An isoleucine on a helix marks this site on the stress-response A/B barrel domain-containing protein from Trypanosoma. Around it lie other hydrophobic helical residues, a pair of lysines and, further over, a loop leading into a strand.

The target sequence is: MPSVMHVALFRLRDGMDENKIASLLQAAREEIPGVVEIHFGANKVRSTKHGGLSTNDQTHALVSRHEHKEHFKNYILHPRHLELMQYICSFAVAPATVVNFYANERPHL

The starting binder, a nanobody, is: AVQLQASGGGFVQPGGSLRLSCAASGFTFLIYAIGWFRQAPGKEREFVSAIRNKGSRTYYADSVKGRFTISRDNSKNTVYLQMNSLRAEDTATYYCAAGFELDDGEIYYAYWGQGTQVTVSS

Structure prediction before any mutation:
């Protein structure tokens, strides 16, 4: 059964506590069944000089992989996921761009 | 916690109009599509309409096309269902739900709000 990839791109204002986001991510990895990997990070190509953000720039990404579709459905309902999303989205200034797709061993061309 | 609050139901005569509202928590509105479903007594729940979290893509059941319009107001974290030219067969409890797309536009609705009653009667 193929794994599910989840990609969410966010535009977030400053002020996120690095220790808190790290703790929420670790709780999700450890407690939510079927999370193969989960990563959250700032857009590396962005400059901080003189308001390095422009309108419509995505500042952060959340990327996760889940063993299969049923794991992803349960992840969405899981308390640790809710806590993580509530924290991240408390900094959001716009709706997220979200893509969910099946990961395969070979790329589709 | 995730919260969806449906409101705006009521009694209306055939041919009349109502506007339903679905107020969503901040992250629900930011990440998920919002859809409307309805269920009449003794019948299965059926899809009515949906709108994505971003952009203007909308979906309608054939039975409501041209009569119902779904929209979103980002400043209020609210999705509206404008129901015009109401008919007796539109009588149902209406529910809003939040979900995500997987594959060819299939939306899996993970979160459900309490329903609001719509009654279309002379």
């Amino acid at each position: 059964m193929p794994s599910v990839m989840h990609v969410a791109l966010f535009r977030l204002r400053d002020g996120m506590d690095e220790n808190k986001i790290a703790s929420l991510l670790q709780a999700a990895r450890e407690e939510i069944p079927g999370v193969v990997e989960i990563h959250f990070g700032a857009n590396k190509v962005r400059s901080t000089k003189h308001g390095g953000l422009s309108t419509n720039d995505q500042t952060h990404a959340l990327v996760s992989r889940h063993e299969h579709k049923e794991h992803f459905k349960n992840y969405i309902l899981h308390p640790r996921h809710l806590e993580l999303m509530q924290y991240i989205c408390s900094f959001a200034v716009a709706p997220a761009t979200v893509v969910n797709f099946y990961a395969n061993e070979r790329p589709h061309l | 916690a995730v919260q969806l609050q449906a409101s705006g139901g009521g009694f209306v005569q055939p041919g009349g109009s109502l506007r339903l509202s679905c107020a969503a928590s901040g992250f629900t509105f930011l990440i998920y599509a919002i859809g409307w479903f309805r269920q009449a007594p003794g019948k299965e729940r059926e899809f009515v309409s949906a709108i994505r979290n971003k952009g203007s893509r909308t979906y309608y059941a054939d039975s409501v096309k041209g009569r119902f319009t779904i929209s979103r107001d980002n400043s209020k974290n609210t999705v509206y269902l404008q129901m015009n030219s109401l008919r007796a067969e539109d009588t149902a409890t209406y529910y809003c739900a939040a979900g995500f797309e997987l594959d060819d536009g299939e939306i899996y609705y993970a979160y459900w709000g309490q329903g609001t009653q719509v009654t279309v009667s002379s």

At the outset, the binder's CDR1 lies against target Leu82, Met85 and Cys89, its CDR2 meets Ala96 and Thr97, and its CDR3 reaches from that isoleucine, Ile76, to Asn100 and Tyr102. All structures and outcomes here are computed predictions, and none comes from an experiment. Each round makes its swaps in the incumbent, the best binder so far.

## Round 1: N53W + L102M

Binder Asn53 hydrogen-bonds to the backbone of target Ala96, and binder Leu102 rests against target Lys69 and Asn100. What does N53W + L102M do?

The variant scores far below the start. It cannot be placed reliably on the target, so no contacts show which swap is responsible.

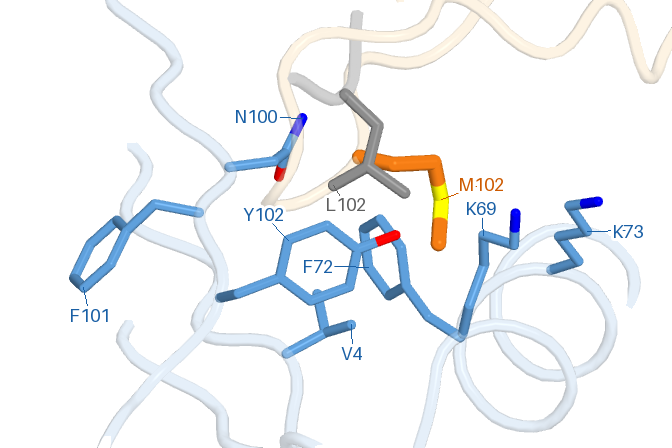
L102M is laid onto the earlier pose, with the old side chain gray, the new one orange and target residues, including Lys69 and Asn100, blue. Dashes in these pictures mark polar contacts in a single prediction; the text follows the consensus of the predictions, so the two can differ.

## Round 2: T28I + K54D

Binder Thr28 has no lasting contact, while Lys54 hydrogen-bonds to target Thr97. How does T28I + K54D fare?

It is predicted to be beneficial and becomes the incumbent. Ile28 stays unengaged, Asp54 grazes target Pro95, and binder Val2 gains target Leu82. The Thr97 bond seems dispensable, but the contacts do not clearly explain the gain.

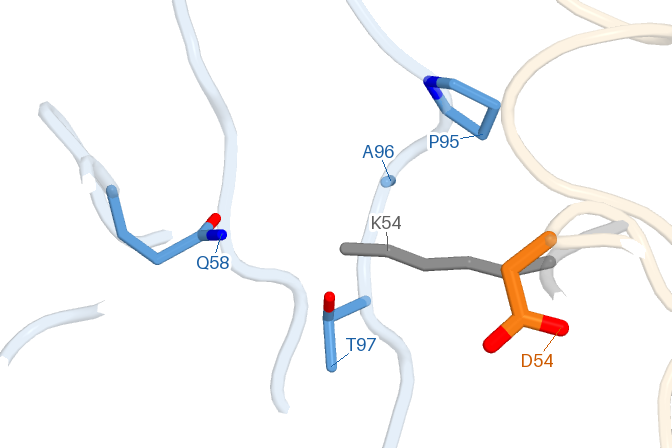
K54D is shown with target Pro95, Ala96 and Thr97.

## Round 3: L30S + Y32F

Binder Leu30 lies on target Cys89 and Pro95 and shares a backbone hydrogen bond with Ala96; binder Tyr32 meets target Ile76. What follows from L30S + Y32F?

The predicted effect is negative. Phe32 still meets Ile76, while Ser30 keeps only the backbone bond. Losing leucine's hydrophobic packing is the likely cost, though the swaps are not separated.

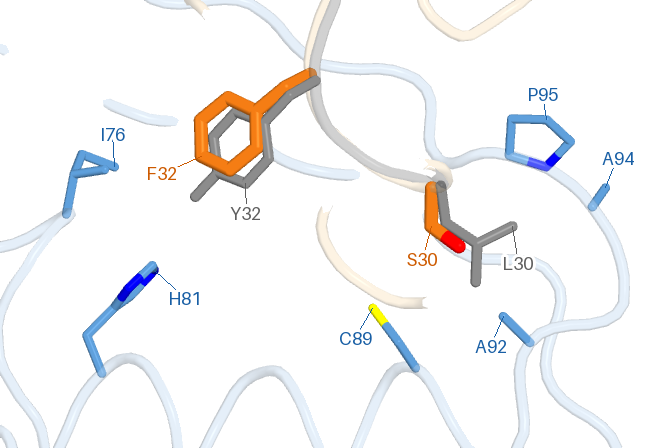
L30S + Y32F appears beside target Ile76, Cys89 and Pro95.

## Round 4: Y32L + E101M

With binder Tyr32 against target Ile76, and the backbone of binder Glu101 hydrogen-bonded to target Asn100, what comes of Y32L + E101M?

The pair scores above the incumbent and is carried forward. Leu32 only brushes Ile76, Met101 keeps the bond, and binder Asp103 gains a backbone-to-backbone bond with Asn100. CDR3 may settle better along the strand, through either swap or both.

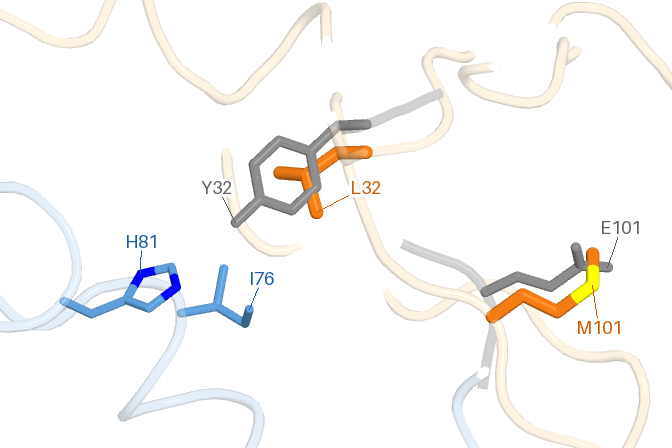
Y32L + E101M is drawn with target Ile76 and His81.

## Round 5: Y108L

Binder Tyr108 now leans on target Lys69. How does Y108L compare?

It is predicted to be deleterious. Leu108 reaches target Lys73, Ile76 and Leu77, but the nanobody sits in a different pose, so this packing may come at the expense of the overall fit.

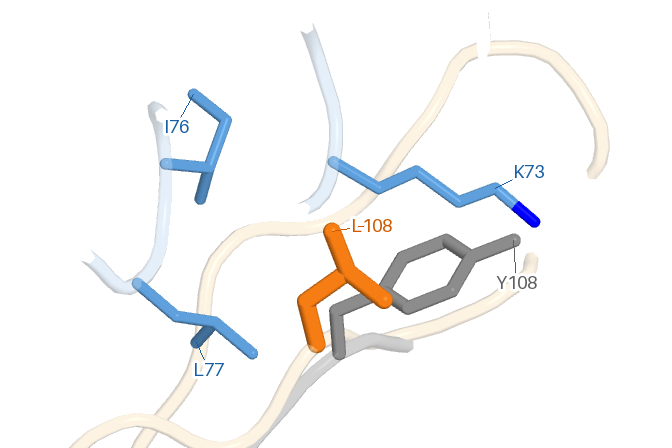
Y108L is shown near target Lys73, Ile76 and Leu77, with the old binder laid onto the new pose.

## Round 6: F27I + Y111E

Binder Phe27 covers target His81, Leu82, Met85 and Cys89. Binder Tyr111 contacts target Ile76 and Leu77 and hydrogen-bonds to the Ile76 backbone. What happens with F27I + Y111E?

The predicted effect is strongly negative, and no dependable pose emerges. Both rings probably anchor the binder on hydrophobic surface, which a smaller side chain or a charge would cover poorly.

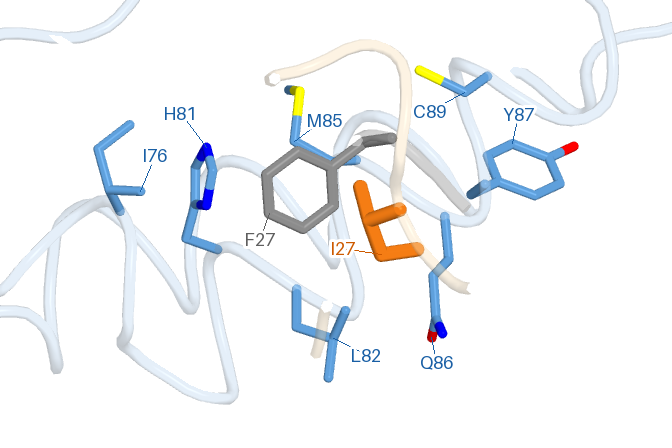
F27I is laid onto the earlier pose beside target His81, Leu82, Met85 and Cys89.

## Round 7: D103K

Binder Asp103 hydrogen-bonds to the backbones of target Asn100 and Tyr102 and touches Phe101. What does the charge reversal D103K bring?

It scores far below the incumbent. Lys103 forms a salt bridge with target Glu105, but the old strand contacts vanish and binder Asp104 leaves Tyr102. The ion pair apparently cannot replace a close fit to the strand.

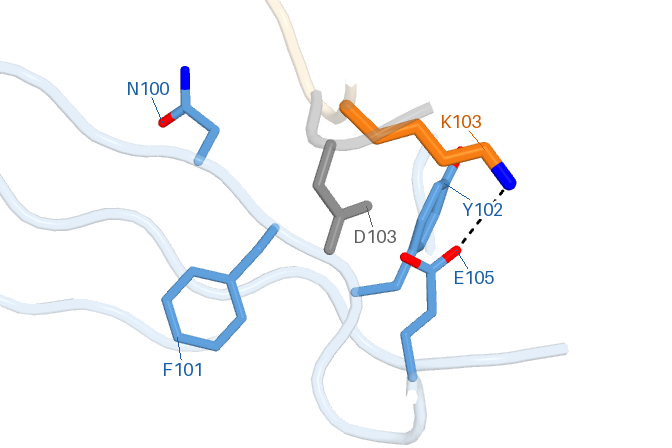
D103K appears with target Asn100, Phe101, Tyr102 and Glu105.

## Round 8: L102F + Y111L

Binder Leu102 nestles among target Val4, Lys69, Asn100, Phe101 and Tyr102, while binder Tyr111 holds target Ile76 and Leu77. Where does L102F + Y111L land?

This variant scores below the incumbent. Phe102 retains only Val4 and Tyr102, Leu111 skims Leu77, and binder Asp103 loses Asn100 and Phe101. The new ring may be too bulky, and leucine lacks tyrosine's hydroxyl; either could matter.

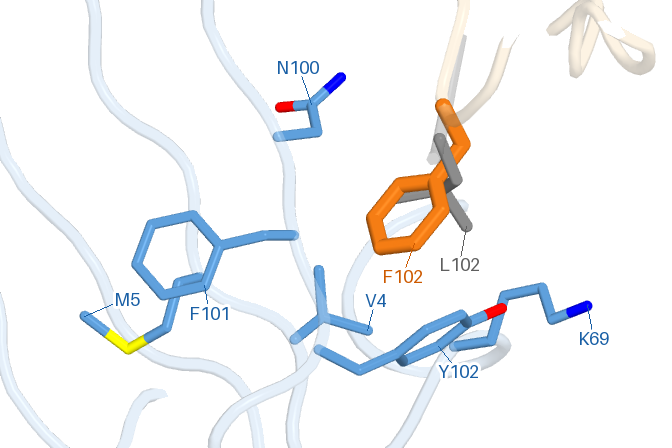
L102F is shown among target Val4, Lys69 and Tyr102.

## Round 9: D103I

Binder Asp103 runs along target Asn100, Phe101 and Tyr102. What if D103I makes it hydrophobic?

The swap is predicted to be neutral, and the incumbent stays. In a shifted pose, Ile103 lacks the hydrogen bonds but packs against the same residues plus target Val4 and Lys69. Nonpolar contact plausibly offsets the lost bonds.

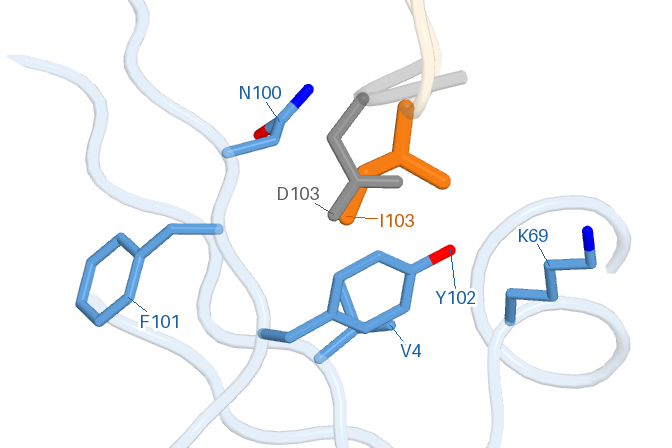
D103I is drawn near target Val4, Phe101 and Tyr102, with the old binder laid onto the new pose.

## Round 10: L32V + F100W

Binder Leu32 brushes target Ile76, and binder Phe100 sits against target Phe72, Lys73 and Ile76. How does L32V + F100W do?

It is predicted to be strongly deleterious. The pose shifts, Val32 makes no stable contact, and Trp100 lies on target Ile76, His81 and Leu82. Binder Phe27 loses target Leu82 and Met85, suggesting that the larger ring displaces CDR1, although valine may contribute.

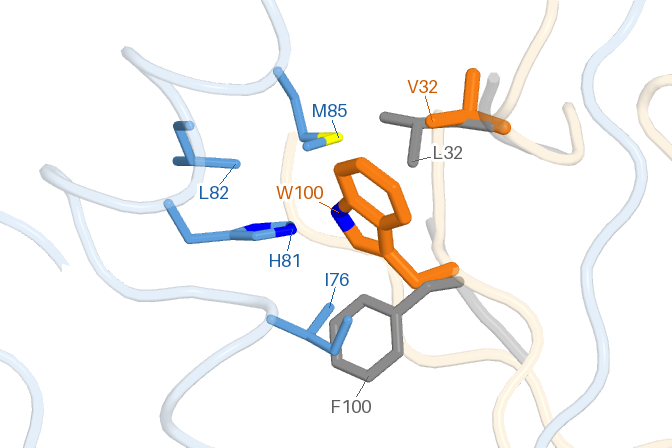
L32V + F100W appears near target Ile76, His81 and Leu82, with the old binder laid onto the new pose.

## Round 11: D54A + D103N

Binder Asp54 grazes target Pro95, and binder Asp103 follows the target strand from Asn100 to Tyr102. What results when D54A + D103N removes both charges?

The variant scores about level with the incumbent and is not kept. Ala54 lightly touches target Pro95 and Ala96; Asn103 keeps Phe101 and the Tyr102 bond but loses the Asn100 bond. Neither charge appears essential.

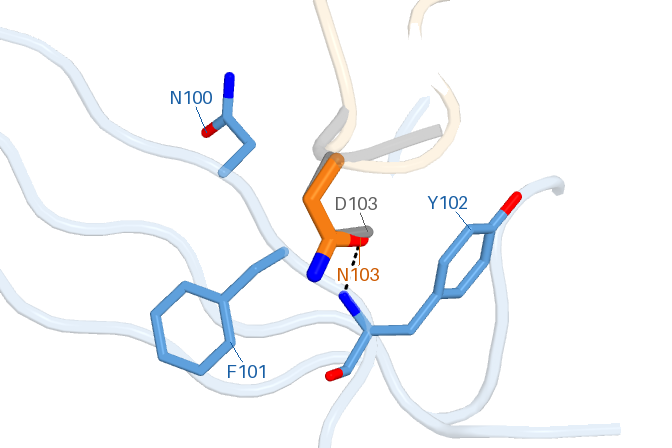
D103N is shown beside target Asn100, Phe101 and Tyr102.

## Round 12: F100V + D103V

Binder Phe100 spans target Phe72, Lys73 and Ile76, while binder Asp103 engages target Asn100 through Tyr102. What is the effect of F100V + D103V?

The predicted effect is negative. Val100 reaches only Ile76, and Val103 contacts target Val4, Phe72 and Tyr102. Since isoleucine is tolerated at 103, the missing ring at 100 is the likelier cause.

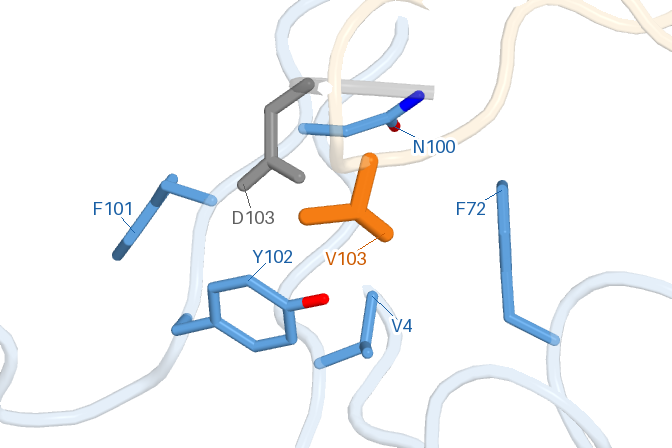
D103V is drawn near target Val4, Phe72 and Tyr102, with the old binder laid onto the new pose.

## Round 13: Y111R

Binder Tyr111 both packs against target Ile76 and Leu77 and bonds to the Ile76 backbone. How does Y111R compare?

Arginine scores below tyrosine. It keeps only Leu77, and binder Ile31 loses target Phe10 and Cys89. A flexible, charged chain probably cannot combine packing and hydrogen bonding here as the rigid phenol does.

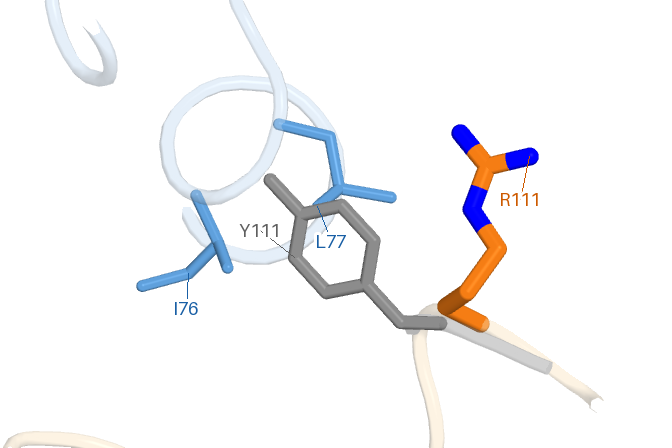
Y111R appears with target Ile76 and Leu77.

## Round 14: Y109D

Binder Tyr109 makes only glancing contact with target Lys73. What does Y109D change?

Its predicted effect is large and negative. Asp109 grazes target Lys69, while binder Met101 loses its bond to target Asn100 and binder Leu102 loses target Val4. The tyrosine may support the shape of CDR3 despite hardly meeting the target.

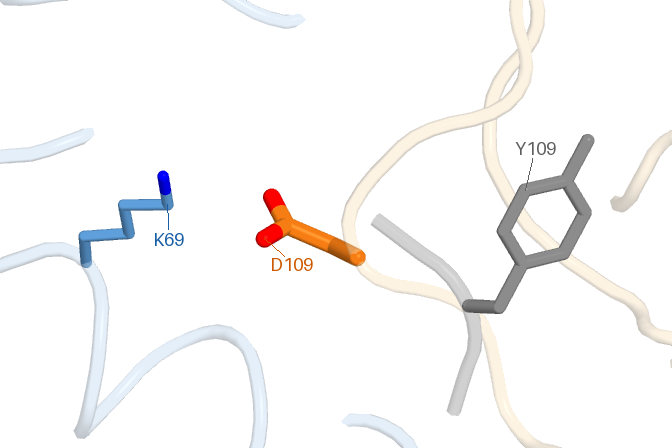
Y109D is shown with target Lys69.

## Round 15: F27L

Binder Phe27 lies across target His81, Leu82, Met85 and Cys89. What happens with F27L, which keeps the position hydrophobic?

Leucine scores far below phenylalanine. The pose shifts, leaving Leu27 skimming target Gln86, Cys89 and Ser90, and binder Leu30 loses Cys89. This patch seems to need a broad ring as well as hydrophobicity.

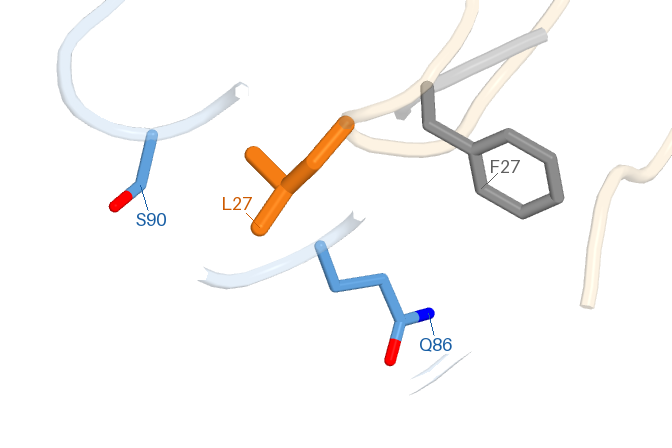
F27L is drawn near target Gln86 and Ser90, with the old binder laid onto the new pose.

## Round 16: D104F

Binder Asp104 touches and hydrogen-bonds to target Tyr102. How does D104F fare?

The swap is predicted to be highly deleterious. Phe104 finds no steady partner, binder Leu102 loses target Val4 and Tyr102, and binder Asp103 loses its bond to target Asn100. A bulky nonpolar group may distort this part of the loop.

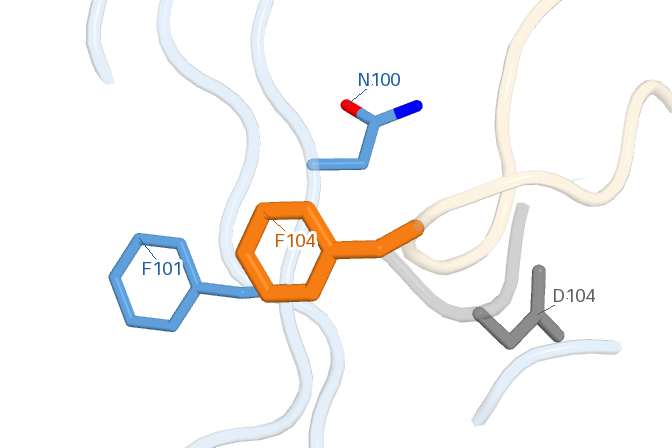
D104F appears with target Asn100 and Phe101, with the old binder laid onto the new pose.

## Round 17: F100W

Binder Phe100 fits against target Phe72, Lys73 and Ile76. What does F100W do alone?

It scores far below the incumbent. Trp100 keeps Phe72 and Ile76 but loses Lys73; binder Leu102 leaves target Val4, and binder Glu106 gains a salt bridge with target Lys69. The indole is probably too large to fit without rearranging CDR3.

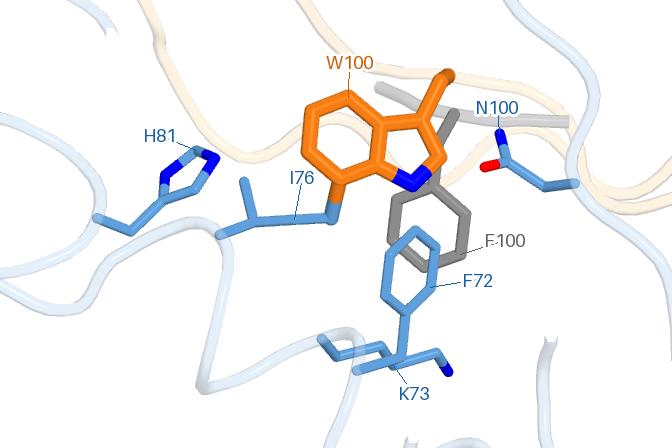
F100W is shown beside target Phe72, Lys73 and Ile76.

## Round 18: L102I

Binder Leu102 is surrounded by target Val4, Lys69, Asn100, Phe101 and Tyr102. What comes of moving its branch point with L102I?

The predicted effect is positive, making this the incumbent. Ile102 keeps the same partners and binder Tyr108 gains target Lys73, although binder Asp103 and Asp104 lose their bonds to Tyr102. Isoleucine may fit more snugly, but the contacts alone do not explain the gain.

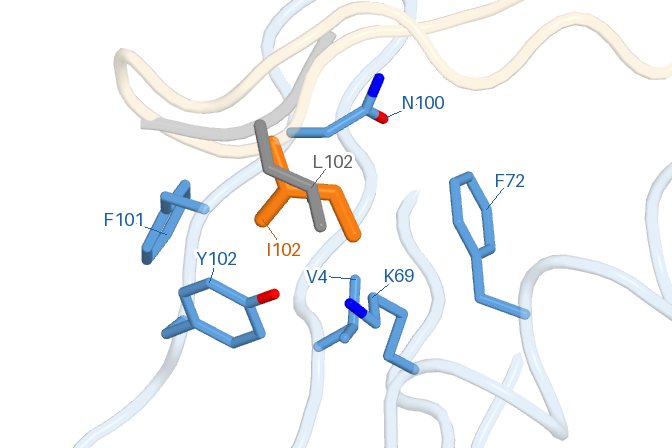
L102I is drawn among target Val4, Lys69, Asn100, Phe101 and Tyr102.

## Round 19: M101E + Y108L

Binder Met101 bonds through its backbone to target Asn100, and binder Tyr108 rests on target Lys73. Where does M101E + Y108L land?

The pair is predicted to be neutral and is not carried forward. In a shifted pose, Glu101 only brushes Asn100, Leu108 covers target Lys73, Ile76 and Leu77, and binder Phe27 loses target Leu82 and Met85. Gains and losses may cancel, and the contrast with round 5 suggests that Y108L depends on context.

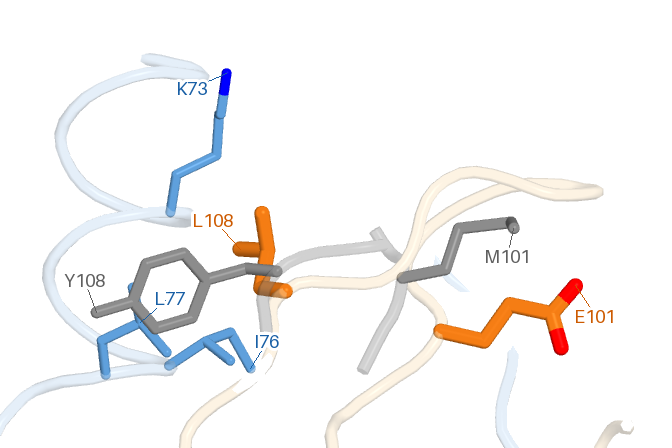
M101E + Y108L appears with target Lys73, Ile76 and Leu77, with the old binder laid onto the new pose.

## What the predictions favor

The best design carries T28I + Y32L + K54D + E101M + L102I. It scores far above the start, and its interface is modelled with confidence.

Its sequence is: AVQLQASGGGFVQPGGSLRLSCAASGFIFLILAIGWFRQAPGKEREFVSAIRNDGSRTYYADSVKGRFTISRDNSKNTVYLQMNSLRAEDTATYYCAAGFMIDDGEIYYAYWGQGTQVTVSS

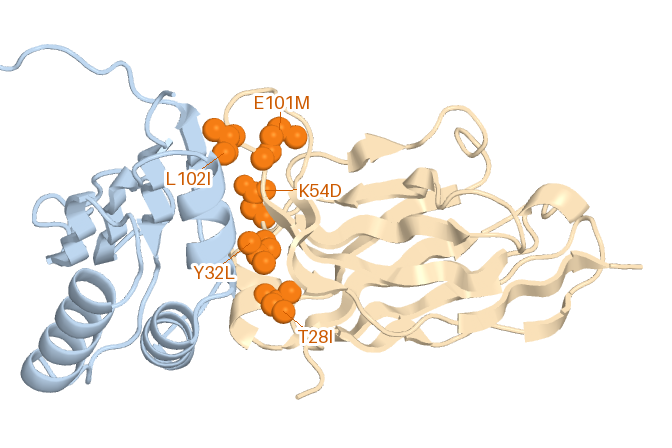
The final complex shows the target in pale blue and the binder in pale orange, with side chains that differ from the start as orange spheres.

Against the target's helices, the predictions favor aromatic side chains of particular sizes. Binder Phe27 covers the patch around target Met85, binder Phe100 fits target Phe72, Lys73 and Ile76, and binder Tyr111 touches target Leu77 while bonding to the Ile76 backbone. Binder Leu30 and Ile31 add hydrophobic contact at target Cys89, and binder Leu30 and Asn53 bond to the backbone of target Ala96, though none of these three is tested alone.

Along the target's strand, they favor isoleucine at binder position 102, flanked by backbone hydrogen bonds to target Asn100. Binder position 103 accepts aspartate, asparagine or isoleucine, and position 54 seems to need no charge.

The swaps to avoid in the binder are those that remove the ring at 27, resize it at 100, or introduce lysine at 103, phenylalanine at 104, aspartate at 109 or a charge at 111. In these predictions, a new salt bridge does not make up for disturbing how CDR3 lies against the target.